# Editing a minibinder against a HigA family antidote protein

Target, a bacterial addiction module antidote protein of the HigA family: MKNKIAPVHPGEILLEEFLKPMEITQYKLAKDLGLPLSRINQIVLSNRAITASTALLLSKYFNLSEEFWLNLQNRYDLETAKDKMKGQLETIRTATQAA

Starting binder, 81 residues: EEVVEEPVENEEELPEDVQRALKLKREIFLSFGNFEDLKAFLKIAPKFVKSRGERYEIDIELSRKDGKIHYKMKVEKLPPQ

The predicted pose of the binder on its target:
């Protein structure tokens, strides 16, 4: 892999691929989901993870499967962790067959 | 279901805004586990990207083959509005 592009936070996807094209404001989204506006803002700014409860609300709102937003969050978390833990991961030996 | 991307021709020659838009779609596609999620995304996904006053269209083809989901993105620069 020669790709050095920063990992994509699901909040960027929410803003750029859903809210902006559909002309839905963060205020309207927060109101419609029953969530604090500050939480939506933090997610969109990539400062807050999408939790399971928030993911279910978003998937329902946009008529997507239950797993959609959590899959995006998991991928972001994995890529971010790999970037941070590269040296630590190299020190881990795969378990040998014990039996 | 495994998701497989067909390469985008001359991607590195596209404006950075267009390249970012492709990456967002790529991350979405690679994060899916089923065809229904991909179909739902394609209904609402933006097809147009604006970069420095120029418009680009991203055309996405989705198919199933050999138990895998294949997608192909094509990018076309549009004439001025």
């Amino acid at each position: 892999m020669k790709n050095k592009i920063a990992p994509v936070h699901p909040g960027e996807i929410l803003l750029e691929e859903f809210l902006k094209p559909m002309e839905i404001t963060q205020y309207k989204l927060a109101k419609d989901l029953g969530l604090p506006l500050s939480r939506i803002n933090q997610i969109v700014l990539s400062n807050r993870a999408i939790t399971a409860s928030t993911a279910l609300l978003l998937s329902k709102y946009f008529n997507l499967s239950e797993e959609f937003w959590l899959n995006l969050q998991n991928r972001y978390d994995l890529e971010t962790a790999k970037d941070k833990m590269k040296g630590q991961l190299e020190t881990i030996r795969t378990a040998t067959q014990a039996a | 279901e495994e998701v497989v991307e067909e390469p985008v021709e001359n991607e590195e020659e596209l404006p950075e805004d267009v390249q970012r838009a492709l990456k967002l779609k790529r991350e979405i596609f690679l994060s899916f586990g089923n065809f229904e999620d991909l179909k739902a995304f394609l209904k609402i996904a933006p097809k147009f990207v604006k970069s420095r006053g120029e418009r680009y269209e991203i055309d996405i083809e989705l198919s199933r083959k050999d138990g895998k989901i294949h997608y192909k993105m094509k990018v076309e620069k549009l004439p001025p509005q």

The site on the target has a hydrophobic patch (I13, F18, F68, L72) beside an acidic stretch (E12, E16, E17). It also takes in an N-terminal loop, N3 to V8, and the charged pair R75 and E79. The binder meets it mainly through helix 1, with helix 2 and a loop contributing. Every structure and binding outcome here is computed, and nothing is measured.

## Variant 1: I28M and F32I

In helix 1, binder I28 rests against target I13, E17 and F68, and binder F32 against target F68. Swapping in I28M and F32I is predicted to leave an equally good binder, so the starting design remains the running best.

M28 leaves target E17 and reaches F18 and L72, while I32 keeps target F68. The patch seems to accept more than one hydrophobic shape.

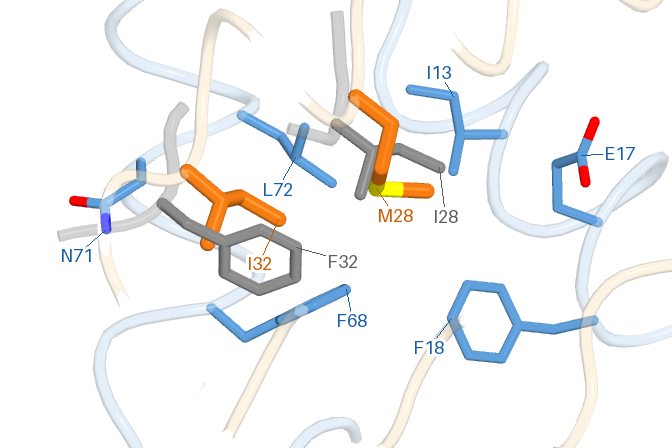
I28M and F32I near target I13, F18, F68 and L72, with old side chains gray, new ones orange and target residues blue. Each close-up shows one of several predicted models, with close polar atoms joined by dashes; the text follows the consensus of the predictions, so the two can differ.

## Variant 2: L24A and I28R

Binder L24, in helix 1, lies across target V8, E12, E16 and E17, and I28 touches the hydrophobic patch a turn later. Carrying L24A and I28R, the binder forms a predicted interaction far weaker than that of the running best. Both edits are dropped.

No reliable bound structure emerges. Alanine may remove too much surface, or arginine may bury a charge, but the two effects cannot be separated.

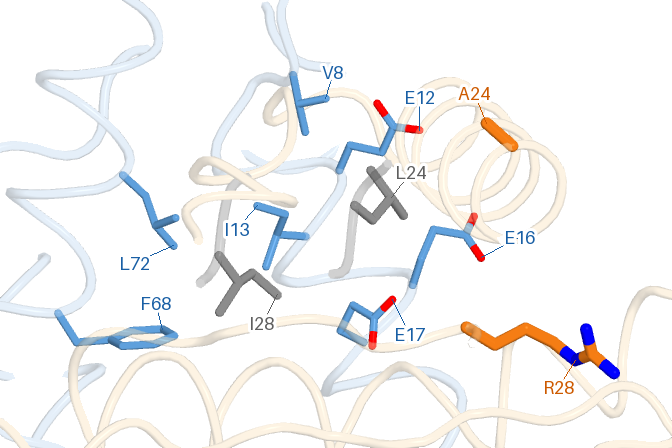
L24A and I28R laid onto the earlier pose, near target V8, I13, E17 and F68.

## Variant 3: L24R and I44L

Binder L24 borders the target's acidic stretch, while I44, in binder helix 2, has no consistent partner. When L24R and I44L are applied, contact with the target should weaken sharply, and neither is kept.

The binder's placement is uncertain, so there are no contacts to show which edit matters.

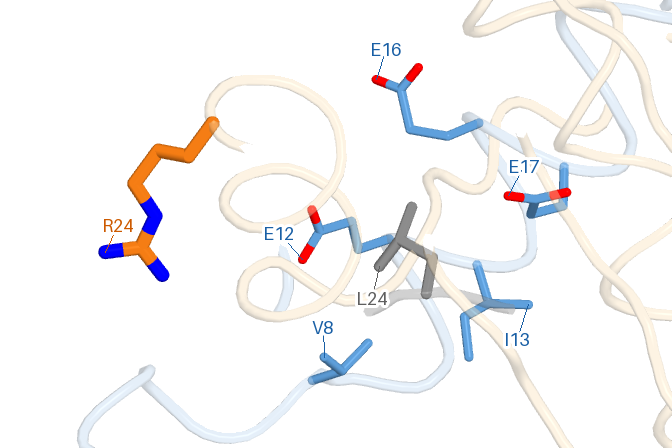
L24R laid onto the earlier pose, near target V8, E12, I13, E16 and E17.

## Variant 4: L24R

Here the only change is to the binder leucine lying over target V8 and the glutamates. Swapping in L24R is expected to leave a much weaker binder, and the starting design stands.

Again the complex is poorly defined. Nearby acids do not guarantee that arginine fits, perhaps because leucine's compact hydrophobic contact helps seat this version of the helix.

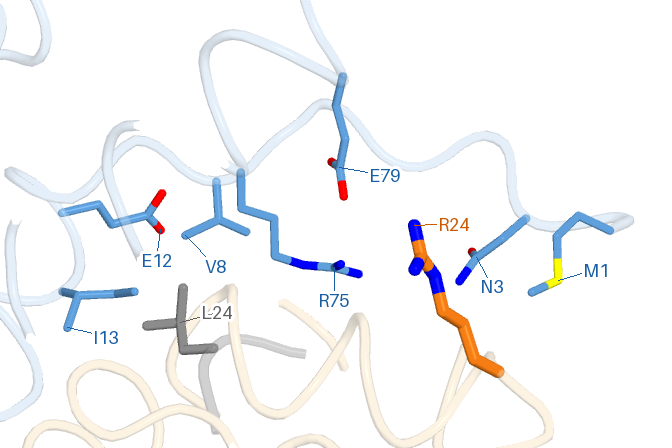
L24R laid onto the earlier pose, with target V8, E12, I13, R75 and E79.

## Variant 5: D37Q

Binder D37, in helix 2, just grazes target S65. Carrying D37Q, the binder forms a stronger modelled interaction and becomes the running best.

Q37 brushes target L64 and S65. A longer, neutral side chain may suit this edge, though such faint contacts do not explain the gain.

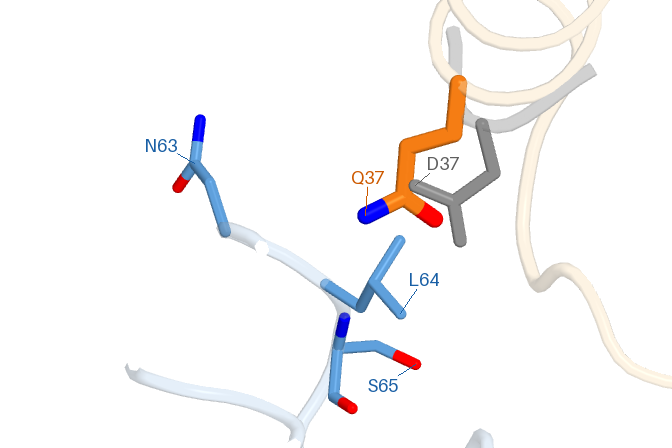
D37Q near target N63, L64 and S65, with the old binder laid onto the new pose.

## Variant 6: L24R with Q37 in place

Binder L24 now touches target I13 as well as V8, E12, E16 and E17. When L24R is applied, predicted binding weakens greatly, and the edit is discarded.

There is no dependable binding mode, so Q37 does not appear to offset the cost of this arginine.

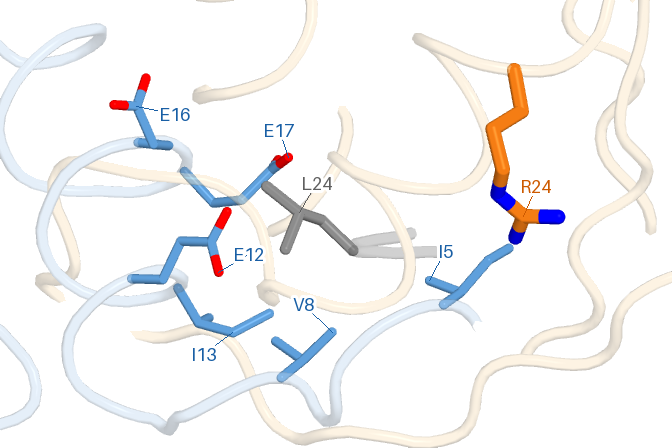
L24R laid onto the earlier pose, near target I5, V8, E12, E16 and E17.

## Variant 7: E27Y and L30E

In helix 1, binder E27 touches target V8 and forms a salt bridge with R75, close to the like charge of E79. Binder L30 leans on target R75. Swapping in E27Y and L30E is predicted to leave a weaker binder, so neither carries forward.

Y27 meets target P7, V8, I13 and R75 and hydrogen bonds to the V8 backbone, while binder E30 takes over the salt bridge. However, the binder shifts, and its R20 loses a hydrogen bond to the backbone of target A6. Making room for the ring may cost more than the new contacts return.

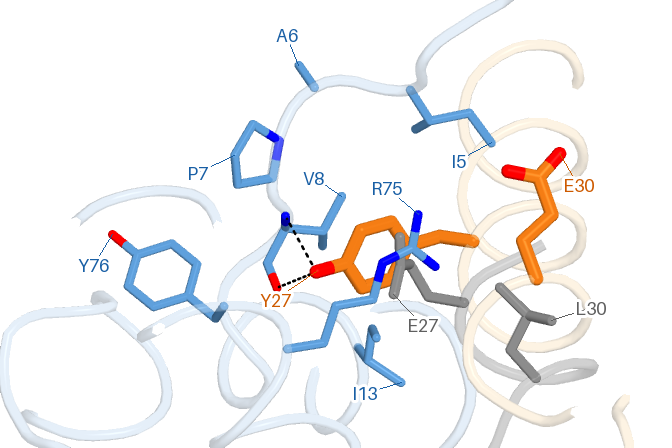
E27Y and L30E near target P7, V8, I13 and R75.

## Variant 8: L24R and E27Y

Binder L24 and E27 both touch target V8, the first beside the acidic stretch and the second paired with target R75. Carrying L24R and E27Y, the binder has a far weaker computed interaction than the running best, which stays.

No trustworthy pose results. Tyrosine apparently fails to compensate for an arginine that is already costly alone.

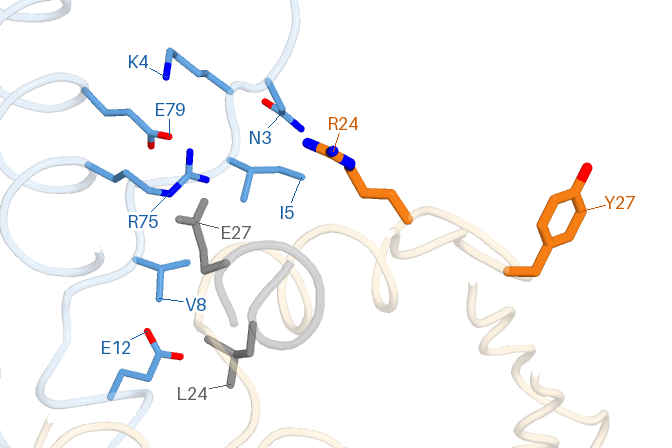
L24R and E27Y laid onto the earlier pose, near target V8, E12, R75 and E79.

## Variant 9: L24R and L30Q

Binder L24 covers target V8, I13 and the glutamates, and binder L30 lies against target R75. When L24R and L30Q are applied, contact with the target should strengthen. Both join Q37 in the running best.

R24 retains leucine's partners and adds salt bridges to target E12 and E17, a natural charge match. Q30 stays against target R75, and binder Q19 and K23 gain target I5 and P7, respectively. Only L30Q separates this design from variant 6, so it appears to make the arginine workable, although its own contact does not reveal how.

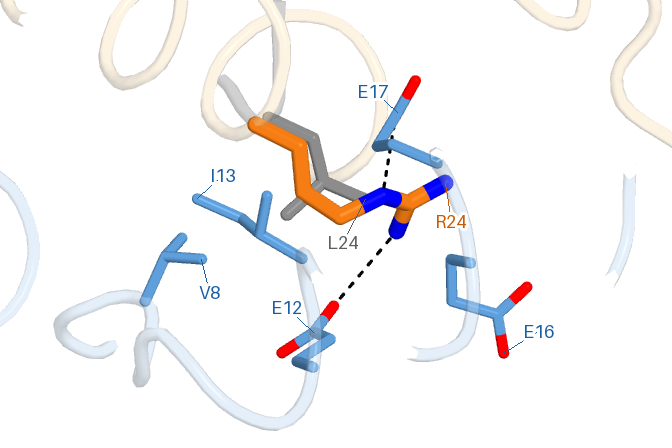
L24R among target V8, E12, I13, E16 and E17.

## Variant 10: R20F and I28L

Binder R20, in helix 1, pairs with target E12 and hydrogen bonds to the backbone of A6 and P7. Binder I28 touches target I13, E17 and F68. Swapping in R20F and I28L leaves predicted binding about the same, and the running best is unchanged.

F20 lies along target I5, A6, V8 and E12, while binder K23 picks up hydrogen bonds to the loop backbone. L28 trades target I13 for F18. The new contacts plausibly balance those lost.

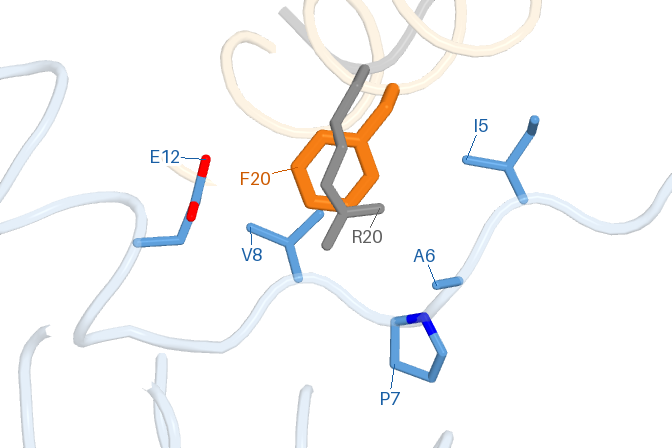
R20F beside target I5, A6, P7, V8 and E12.

## Variant 11: F41Y and P46A

Binder F41, in helix 2, contacts target E17 and F18, and binder loop residue P46 contacts target E17 and P21. Carrying F41Y and P46A, the binder forms a modelled interaction that roughly matches that of the running best. Neither is adopted.

Y41 keeps target F18 and hydrogen bonds to E17, whereas A46 only skims the surface. A gain and a loss may cancel, or both may matter little.

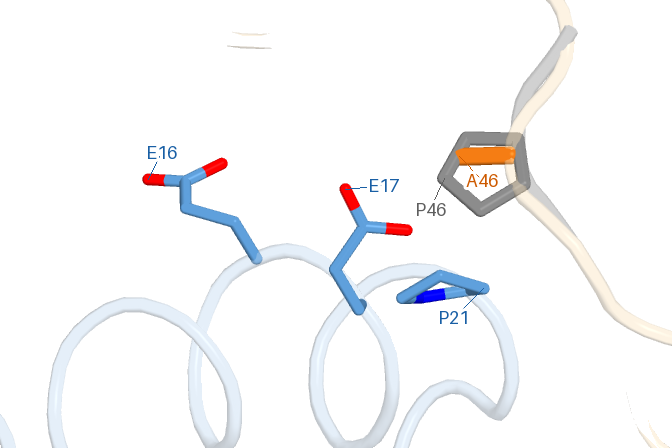
P46A near target E16, E17 and P21.

## Variant 12: E27D and F32M

Binder E27 touches target I13 and pairs with R75 near E79, while binder F32 rests on target L64 and F68. When E27D and F32M are applied, binding is expected to strengthen, making this the running best.

D27 touches target R75 without the salt bridge and is still near E79. M32 keeps only target F68. The contacts do not explain the gain, and neither edit can be credited alone.

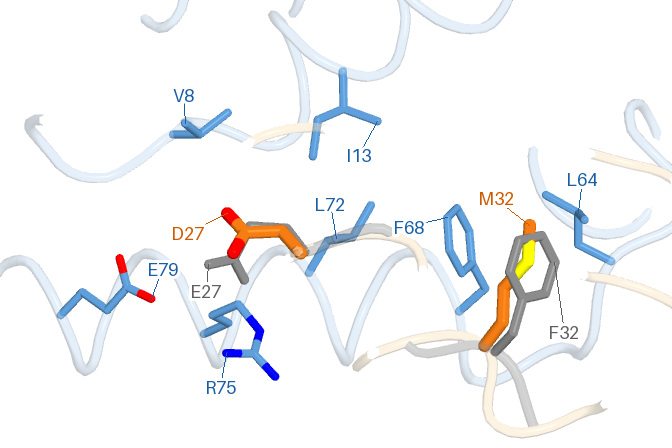
E27D and F32M near target I13, L64, F68, R75 and E79.

## Variant 13: Q30D

Binder Q30 sits against target R75. Swapping in Q30D is predicted to leave a comparable binder, so glutamine stays.

D30 adds a salt bridge to target R75. Its benefit may be offset by the cost of stripping water from the charges, or by repulsion from binder D27.

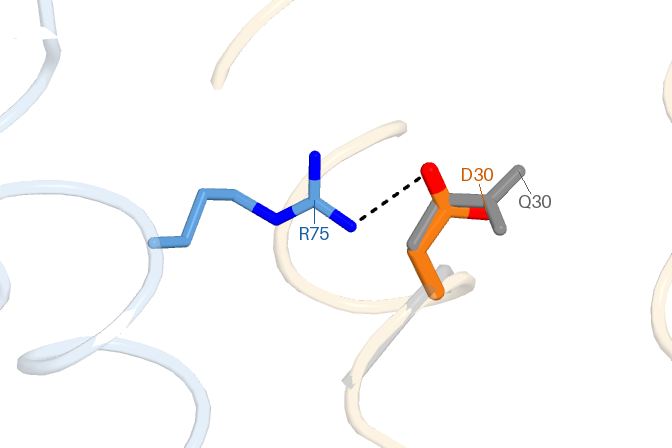
Q30D beside target R75.

## Variant 14: R20L and R24F

Binder R20 holds the target's loop backbone and E12, and binder R24 forms salt bridges with target E12 and E17. Carrying R20L and R24F, the binder forms a far weaker predicted interaction. Both arginines are retained.

L20 makes no lasting contact, and F24 covers target V8 and the glutamates with no charge to pair. The binder moves, and its Q19 and K23 lose contacts with the target loop. Removing both positive charges probably loosens this end of the helix.

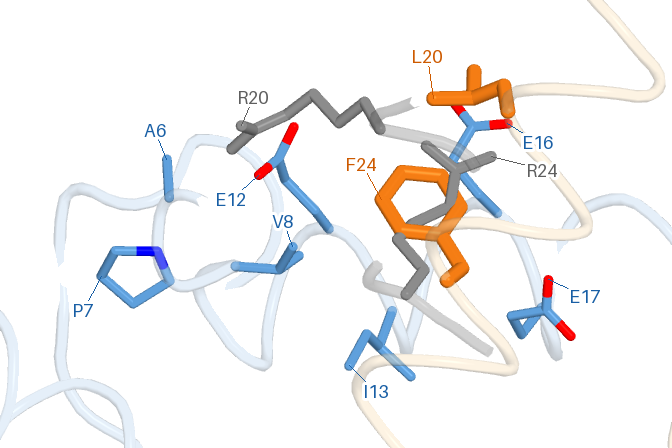
R20L and R24F near target A6, P7, V8, E12 and E17.

## Variant 15: Q19R and F41Y

Binder Q19, in helix 1, touches target I5, and binder F41 touches target E17 and F18. When Q19R and F41Y are applied, modelled contact with the target strengthens, and both enter the running best.

R19 keeps target I5 and reaches N3, hydrogen bonding to its backbone. Y41 gives up target F18 and hydrogen bonds to E17. Either bond could help, but neither edit is tried alone.

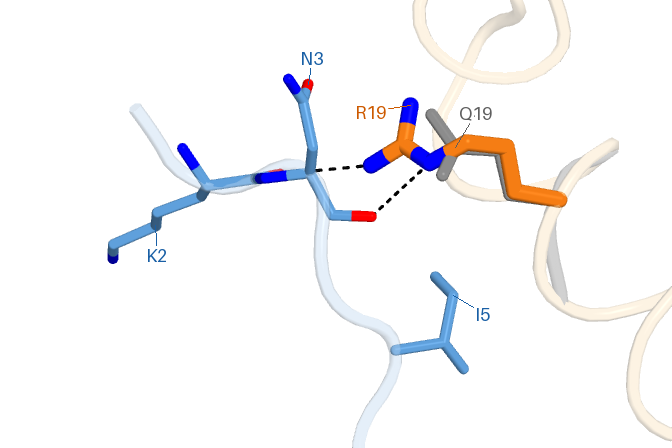
Q19R beside target K2, N3 and I5.

## Variant 16: R19Q and S31L

Binder R19 contacts target N3 and I5. Binder S31, in helix 1, nestles against target F68, N71 and L72, with a backbone hydrogen bond to N71. Swapping in R19Q and S31L is expected to leave about as good a binder, and the running best holds.

Q19 keeps only target I5. L31 loses the hydrogen bond but extends to target R75, to which binder Q30 now hydrogen bonds. Gains there may make up for the losses.

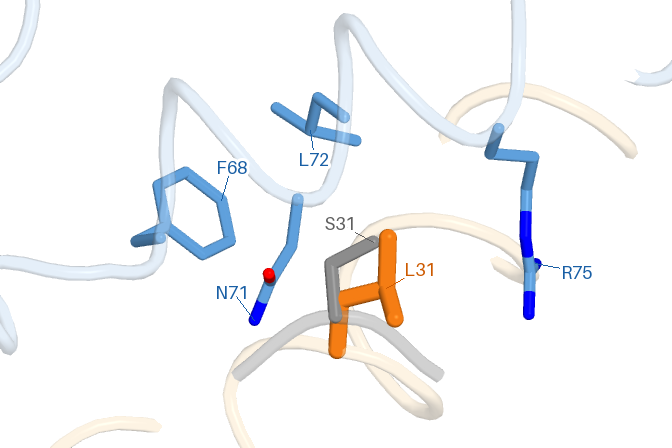
S31L near target F68, N71, L72 and R75.

## The resulting design

The overall best is variant 15: EEVVEEPVENEEELPEDVRRALKRKRDIFQSMGNFEQLKAYLKIAPKFVKSRGERYEIDIELSRKDGKIHYKMKVEKLPPQ

It carries Q19R, L24R, E27D, L30Q, F32M, D37Q and F41Y. Its predicted binding is far better than the start's, and its interface is modelled with confidence.

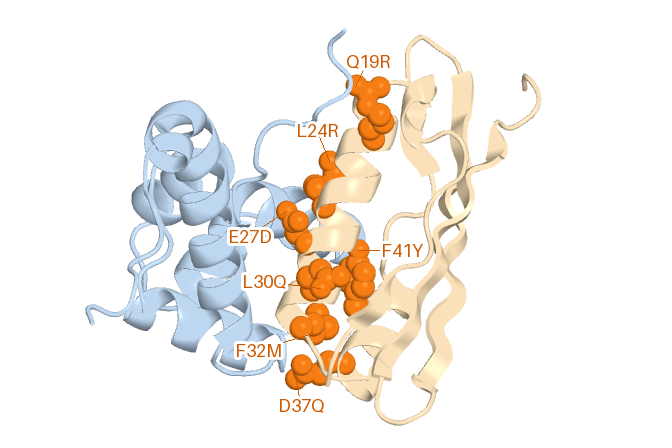
The whole final complex, with the target pale blue, the binder pale orange and side chains that differ from the start as orange spheres.

## What this target wants

The predictions favor a helix with long, positive side chains facing the target's N-terminal loop and acidic stretch. Binder R19 and R20 hydrogen bond to the loop backbone, and R20 and R24 pair with the glutamates. R24 depends on context: it is favored when introduced with Q30, tolerates D30, and fares badly in every variant retaining L30.

Over target F68, the favored designs keep hydrophobic residues at binder positions 28 and 32, with latitude in shape. Near target R75, they have aspartate at 27 and glutamine or aspartate at 30, where an added salt bridge brings no clear benefit. On helix 2, glutamine is preferred to aspartate at 37, and tyrosine at 41 can hydrogen bond to target E17.

The predictions also argue against three paired changes: alanine at 24 with arginine at 28, tyrosine at 27 with glutamate at 30, and hydrophobic replacements for both R20 and R24.